The target, an LTXXQ motif family protein from Flavobacteriaceae: MKKLLLLVLFIGVAAGAQENKHEKIKALKRAHITEVLALSTAEAEKFWPVYKVYEDKMDVMRRSERKELGVFKRDSLESLTDAEANTLIDKLLEIKSKELEYRRELILELRKVISPKKVLKLKKAEEEFKRELLKQYRNRKGKE

The starting design, a three-helix minibinder of 63 residues: LREGILLLELARELAEDDPSGMAETIQRHIEFAREILAQGMDGNEELNEYVTNTGWSFVDLYV

Backbone model:
Amino acid sequence: MKKLLLLVLFIGVAAGAQENKHEKIKALKRAHITEVLALSTAEAEKFWPVYKVYEDKMDVMRRSERKELGVFKRDSLESLTDAEANTLIDKLLEIKSKELEYRRELILELRKVISPKKVLKLKKAEEEFKRELLKQYRNRKGKE
Amino acid sequence: LREGILLLELARELAEDDPSGMAETIQRHIEFAREILAQGMDGNEELNEYVTNTGWSFVDLYV
Repeated sequence: MKKLLLLVLFIGVAAGAQENKHEKIKALKRAHITEVLALSTAEAEKFWPVYKVYEDKMDVMRRSERKELGVFKRDSLESLTDAEANTLIDKLLEIKSKELEYRRELILELRKVISPKKVLKLKKAEEEFKRELLKQYRNRKGKE
Repeated sequence: LREGILLLELARELAEDDPSGMAETIQRHIEFAREILAQGMDGNEELNEYVTNTGWSFVDLYV
């Protein structure tokens, strides 16, 4: 029974090897947030499940934007009708509204499990990681 | 707007191994953002915000 379970896990690990590149980036992000917020082991055990719910909701919302992109198959920006332009404006507002909604949910849950000062540091930690990622990409592509 | 285009280019690279075809979707966003720049609309804050936020949202799929 445990040998069969280990075989299933081994197959799953092999199948996940192609996605391991993105998991390396996510592991670096997690390490950076843990360090900046100085999460204890107990705090991290409560923090990360909450943060994952937020990430999963954001992922669903971001992948749904793929469908919205299909409506912007344009040869020229000047060819947008008023209706299409209003759809873009509405989409921009909807994205901002959803991001705020999901962020509010995250903050409410995090305030139950870590100090408010650590919650304040979260945005900075996230932005620092993303800015460093973009900086490394820019440097690899050469200077502007 | 140029930062938004750079973000979309990063996201396209991150999406190269995504079987969903996300890299092609991101490419269409790059083309739209470059059209904004070509028409001199890079001063439009709502479009700049759209491009930048969209760029980060695609990057966040892989981060």

The site was largely helical. Binder helices 1 and 3 met a hydrophobic patch formed by target Leu133, Leu134 and Tyr137 and bordered by basic Lys130, Arg138 and Arg140. Other contacts reached target Arg62, Arg63, Ser76 and Leu77. All structures and binding outcomes here were computed, and none was measured.

## Trial 1: p.Leu10Arg

Binder Leu10, in helix 1, rested on target Leu133, Leu134 and Tyr137. Given p.Leu10Arg, predicted binding dropped sharply, so the starting design remained the template, the best design so far. The variant could not be placed reliably, probably because a positive charge suited neither the hydrophobic patch nor its basic rim.

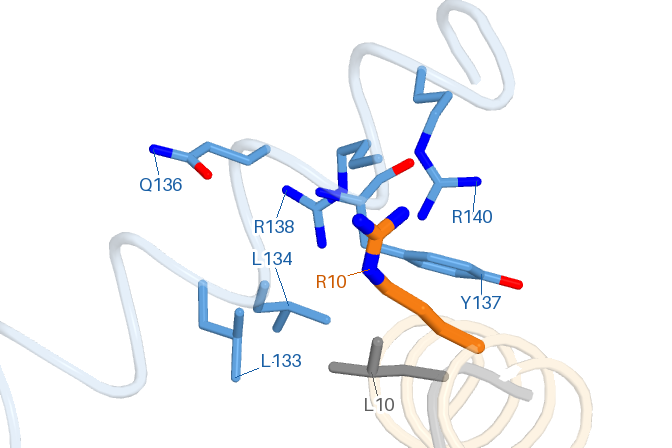
Substitution p.Leu10Arg laid onto the template's pose near target Leu133, Leu134 and Tyr137, with the old side chain gray, the new one orange and target residues blue. Each close-up shows one of several predicted models, with close polar atoms joined by dashes; the text follows the consensus of the predictions, so the two can differ.

## Trial 2: p.Leu14Arg

Substitution p.Leu14Arg replaced a helix 1 leucine that made a backbone hydrogen bond with target His22. The computed verdict was a loss, and the template stood. No dependable pose emerged, but repulsion from nearby target Lys21 was one possible cause.

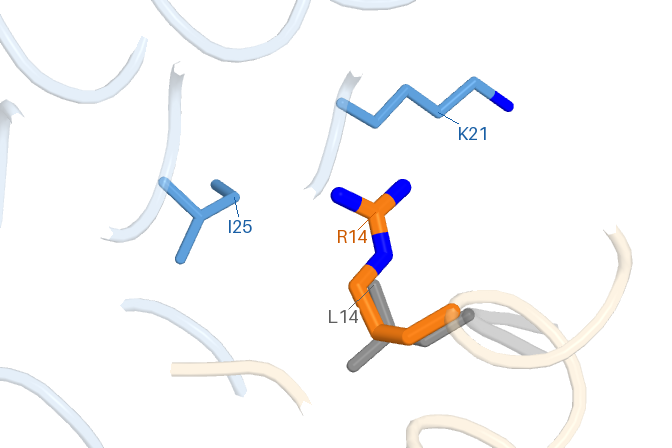
Substitution p.Leu14Arg beside target Lys21 and Ile25.

## Trial 3: p.Glu35Asp

The binder was altered by p.Glu35Asp, shortening a helix 2 side chain that grazed target Ser76. Its predicted grip was about the same, and the template was kept. The aspartate lay against target Ser76 and hydrogen-bonded to it and to the Leu77 backbone. Binder Glu31, however, came close to target Asp75, and these like charges may have offset any benefit.

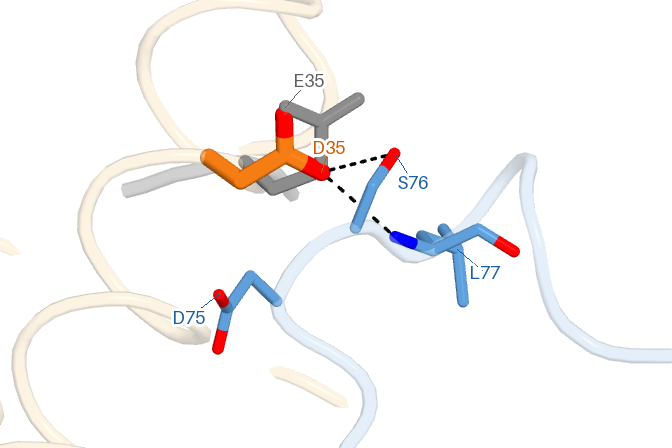
Substitution p.Glu35Asp with target Asp75, Ser76 and Leu77.

## Trial 4: p.His29Leu

Binder His29, in helix 2, had no lasting contact with the target. With p.His29Leu, modelled binding fell, and histidine was retained. The variant's placement was uncertain, and the contacts did not explain the loss.

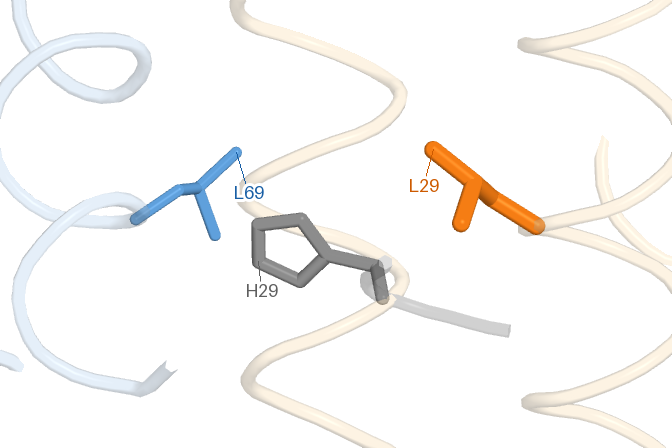
Substitution p.His29Leu laid onto the template's pose near target Leu69.

## Trial 5: p.Asp18Leu and p.Glu46Lys

Substitutions p.Asp18Leu and p.Glu46Lys were assessed together. In the binder, loop residue Asp18 formed a salt bridge with target Arg63, while Glu46 in helix 3 had no regular target partner. The predicted verdict was a loss, and neither was kept. No trustworthy pose was obtained. Removing acids plausibly weakened attraction to a basic site, though neither substitution could be blamed individually.

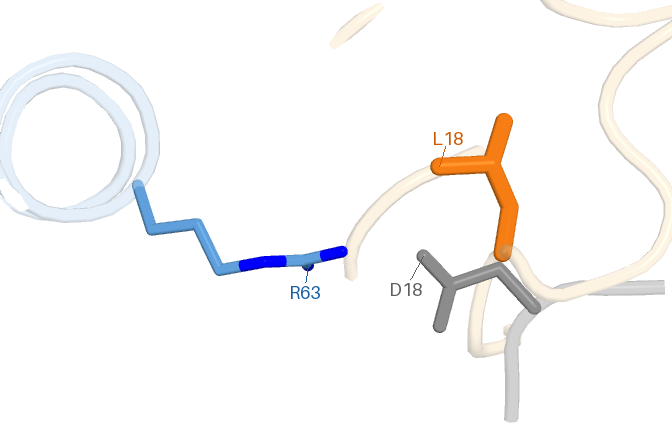
Substitution p.Asp18Leu laid onto the template's pose beside target Arg63.

## Trial 6: p.Leu6Asp

Helix 1 was altered by p.Leu6Asp, where leucine had touched target Leu134, Tyr137 and Arg138. The modelled grip tightened, and this variant became the template.

The aspartate still met target Tyr137 and formed a salt bridge with Arg138, suggesting that this position faced the charged rim of the patch. Binder Glu9 gained a hydrogen bond to target Tyr137, and binder Ser57 and Val63 settled against target Arg66 and Lys29, respectively. Binder Leu10 lost touch with target Leu134.

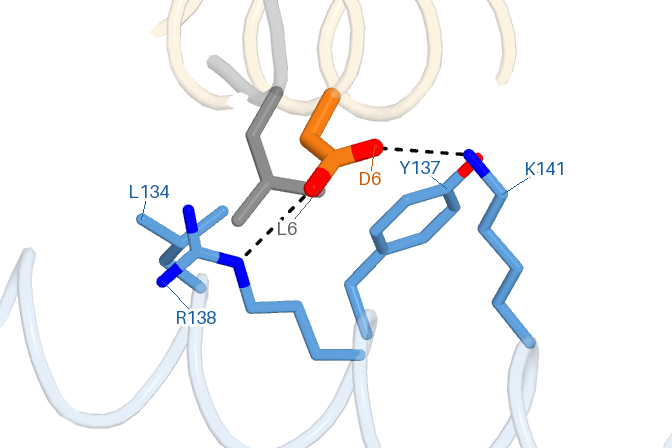
Substitution p.Leu6Asp among target Leu134, Tyr137, Arg138 and Lys141.

## Trial 7: p.Thr25Ile

Binder Thr25, in helix 2, only brushed target Arg66 and Lys67. Given p.Thr25Ile, predicted binding stayed roughly level, and the template was unchanged. Isoleucine touched the same residues just as lightly, apparently finding little hydrophobic surface in this pose.

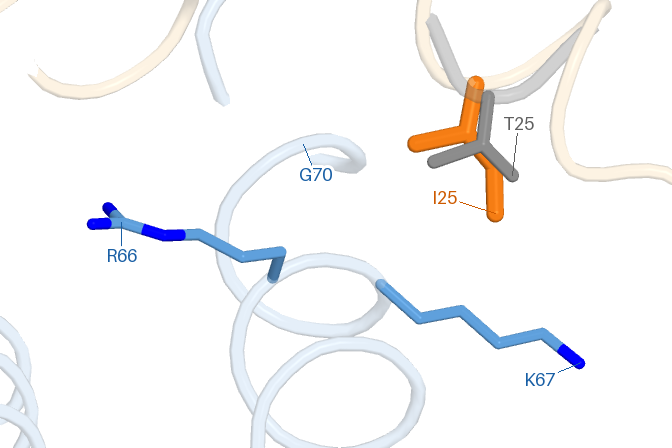
Substitution p.Thr25Ile near target Arg66, Lys67 and Gly70.

## Trial 8: p.Gln39Leu and p.Asp60Gln

This trial combined p.Gln39Leu in helix 2 with p.Asp60Gln in helix 3. Binder Gln39 had skimmed target Ser76, and binder Asp60 had made salt bridges with target Arg62 and Lys130. The computed verdict was neutral, and neither was adopted.

The leucine made no persistent contact, while the new glutamine lay against target Arg62 and hydrogen-bonded to it. That bond may have partly compensated for the missing salt bridges and for packing lost at binder Glu9 and Val63.

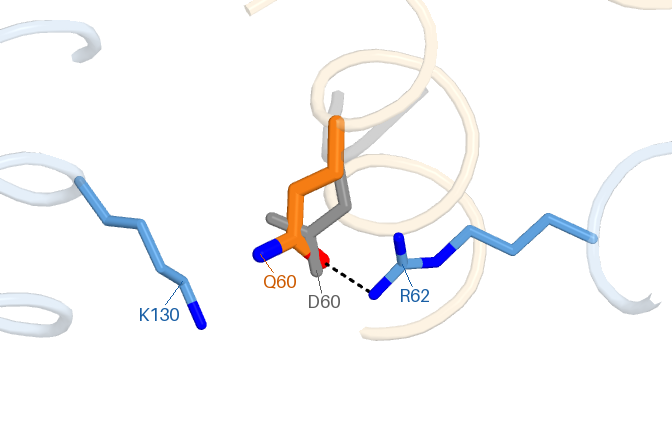
Substitution p.Asp60Gln with target Arg62 and Lys130.

## Trial 9: p.Arg28Ser

Substitution p.Arg28Ser removed a helix 2 arginine that leaned on target Arg74. The expected grip was much as before, so the template stayed. Serine only grazed target Lys73, and binder Ser57 lost its packing against target Arg66. The original contact between like charges had probably contributed little.

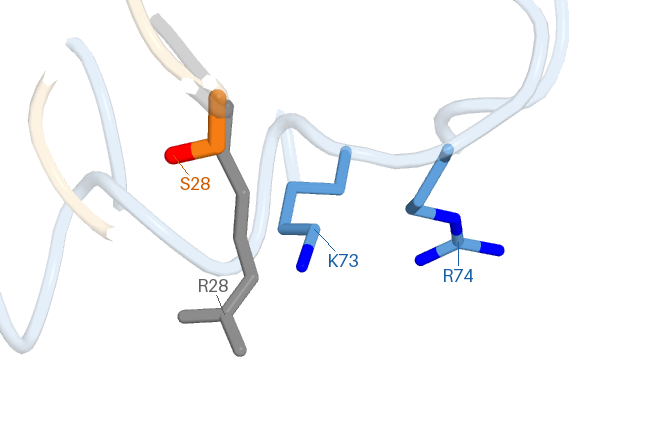
Substitution p.Arg28Ser near target Lys73 and Arg74.

## Trial 10: p.Trp56Phe

Binder Trp56, in helix 3, lay across target Lys130, Arg131 and Leu134. With p.Trp56Phe, predicted binding fell steeply, and tryptophan was retained. The variant had no reliable pose. The smaller ring probably could not cover both the target leucine and the nonpolar stems of its basic neighbours.

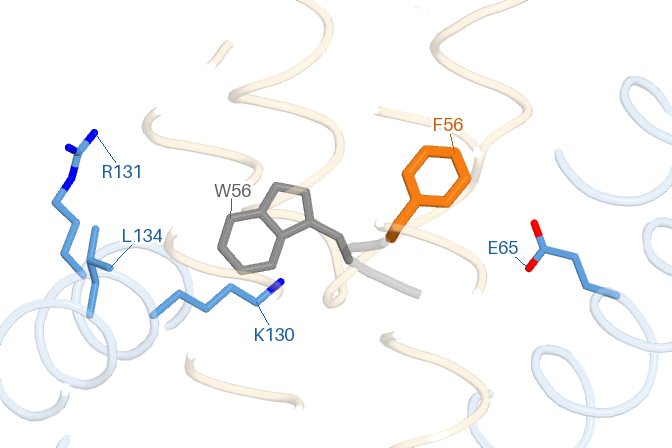
Substitution p.Trp56Phe with target Glu65, Lys130, Arg131 and Leu134.

## Trial 11: p.Arg28Trp

Substitution p.Arg28Trp again replaced the binder arginine that touched target Arg74. The modelled verdict was a loss, leaving the template in place. Tryptophan nestled against target Leu69, Leu88 and Leu92, but binder Ser57 parted from target Arg66, and binder Leu61 from target Arg63. Accommodating the ring seemingly cost helix 3 more than the new packing returned.

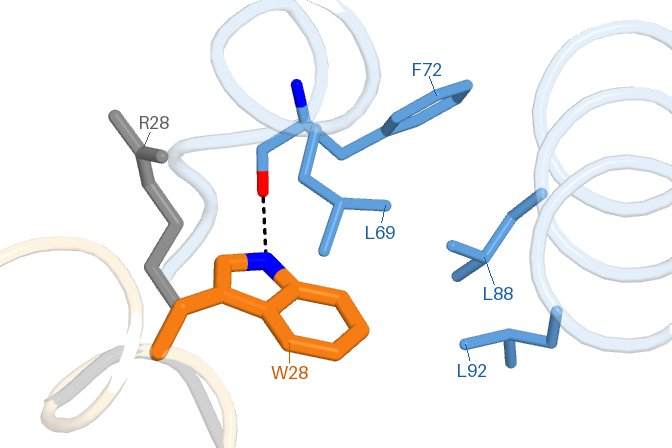
Substitution p.Arg28Trp among target Leu69, Phe72, Leu88 and Leu92, with the old binder laid onto the new pose.

## Trial 12: p.Ser20Gln

The binder's first loop was altered by p.Ser20Gln, where serine had lightly touched target Arg63 and Lys67. The predicted grip hardly changed, and the template was kept. Glutamine reached target Arg63 with packing and a hydrogen bond, and binder Phe32 and Tyr50 gained packing while binder Ser57 lost some. The cost of ordering a longer side chain may have cancelled the gains.

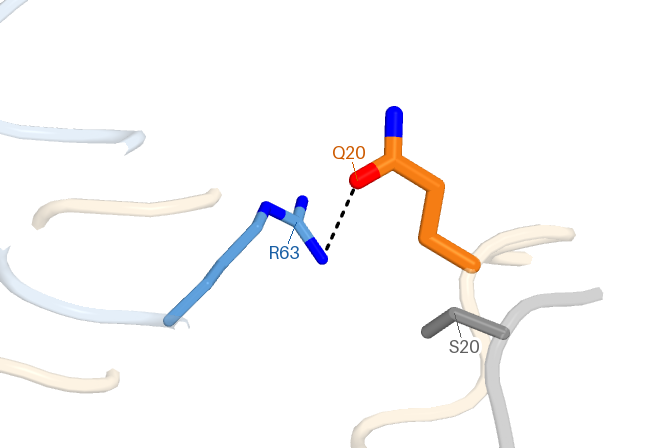
Substitution p.Ser20Gln beside target Arg63.

## Trial 13: p.Gln27Glu

Binder Gln27, in helix 2, made no sustained target contact. Given p.Gln27Glu, computed binding stayed about level, and the substitution was set aside. Binder Phe32 picked up contact with target Phe72, but the glutamate remained clear of the target, likely too distant for its charge to matter.

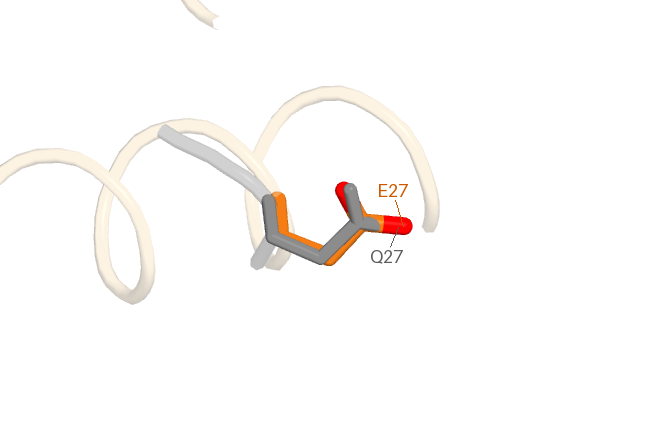
Substitution p.Gln27Glu, with no target residue close enough to draw.

## Trial 14: p.Leu7Ile

Substitution p.Leu7Ile reshaped a helix 1 side chain resting on target Leu134. The predicted verdict was a gain, giving a new template that also carried p.Leu6Asp. Isoleucine kept the contact, and binder Leu10 returned to target Leu134, although binder Ser57 and Val63 released target Arg66 and Lys29, respectively. Branching nearer the backbone may have seated the helix better on the hydrophobic patch.

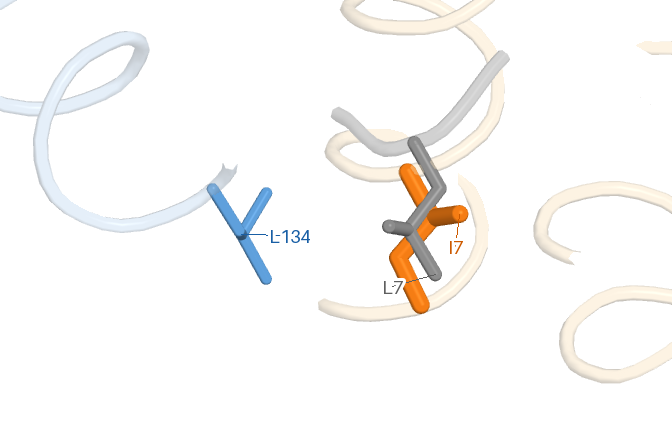
Substitution p.Leu7Ile beside target Leu134.

## Trial 15: p.Leu10Ile and p.Glu13Ser

Helix 1 was altered by p.Leu10Ile and p.Glu13Ser. Binder Leu10 had covered target Leu133, Leu134 and Tyr137, while binder Glu13 had touched target Tyr137 and formed a salt bridge with Arg140. The computed grip loosened, and both were discarded.

Isoleucine missed target Leu133, and serine held no stable contact. Either loss could have been responsible. New links, including binder Asp6 to target Lys141 and binder Thr54 to target Arg66, apparently did not compensate.

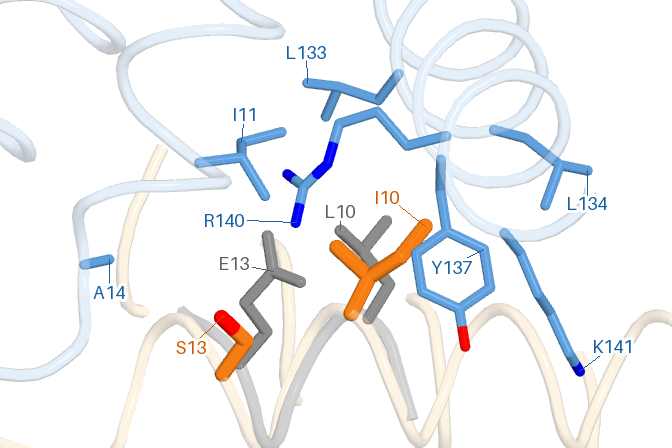
Substitutions p.Leu10Ile and p.Glu13Ser near target Leu133, Leu134, Tyr137, Arg140 and Lys141.

## Trial 16: p.Thr25Ile and p.Ile36Lys

In helix 2, binder Thr25 brushed target Arg66, and binder Ile36 sat against target Leu77. Given p.Thr25Ile and p.Ile36Lys, predicted binding rose greatly, and both entered the template.

The pose shifted. Binder Ile25 now fitted against target Gly70, Phe72 and Lys73, while binder Lys36 had no lasting partner. Binder Asp18 switched its salt bridge from target Arg63 to Arg66, which binder Ser20 also touched, and binder Glu16 paired with target Lys21. Binder Leu14 and Phe32 let go of target His22 and Leu77, respectively.

Since p.Thr25Ile alone had been neutral on an earlier template, the lysine may have disfavored the old packing and allowed a pose in which isoleucine was useful. No variant isolated the lysine, so the credit belonged to the pair.

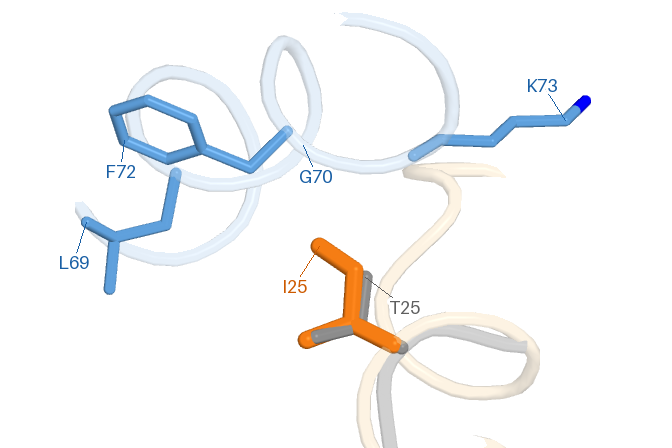
Substitution p.Thr25Ile with target Leu69, Gly70, Phe72 and Lys73, the old binder laid onto the new pose.

## What the predictions favored

The best design carried p.Leu6Asp, p.Leu7Ile, p.Thr25Ile and p.Ile36Lys. It had a confidently modelled interface and was predicted to bind far better than the start.

Its sequence: LREGIDILELARELAEDDPSGMAEIIQRHIEFAREKLAQGMDGNEELNEYVTNTGWSFVDLYV

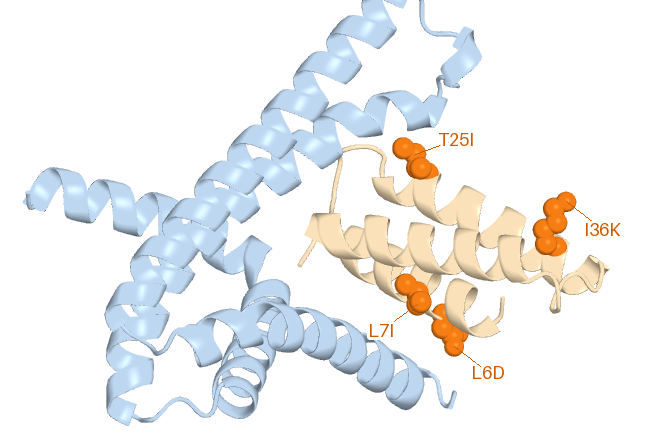
The whole final complex, with the target pale blue, the binder pale orange and side chains that differ from the start as orange spheres.

The predictions favored closely fitted hydrophobic side chains over target Leu133, Leu134 and Tyr137: isoleucine at binder position 7, leucine at 10 and tryptophan at 56. They also favored a second hydrophobic contact, binder Ile25 against target Phe72, when accompanied by binder Lys36. Around these, the preferred design set acids against the target's basic residues, with binder Asp6, Glu13 and Asp18 facing target Arg138, Arg140 and Arg66, respectively. Of those acids, only Asp6 was tested alone.

The predictions argued most strongly against arginine at binder position 10 and a smaller ring at 56. They also disfavored arginine at 14, tryptophan at 28 and leucine at 29. Extra hydrogen bonds at the edge of the site, from binder positions 20 and 35, brought no clear predicted gain.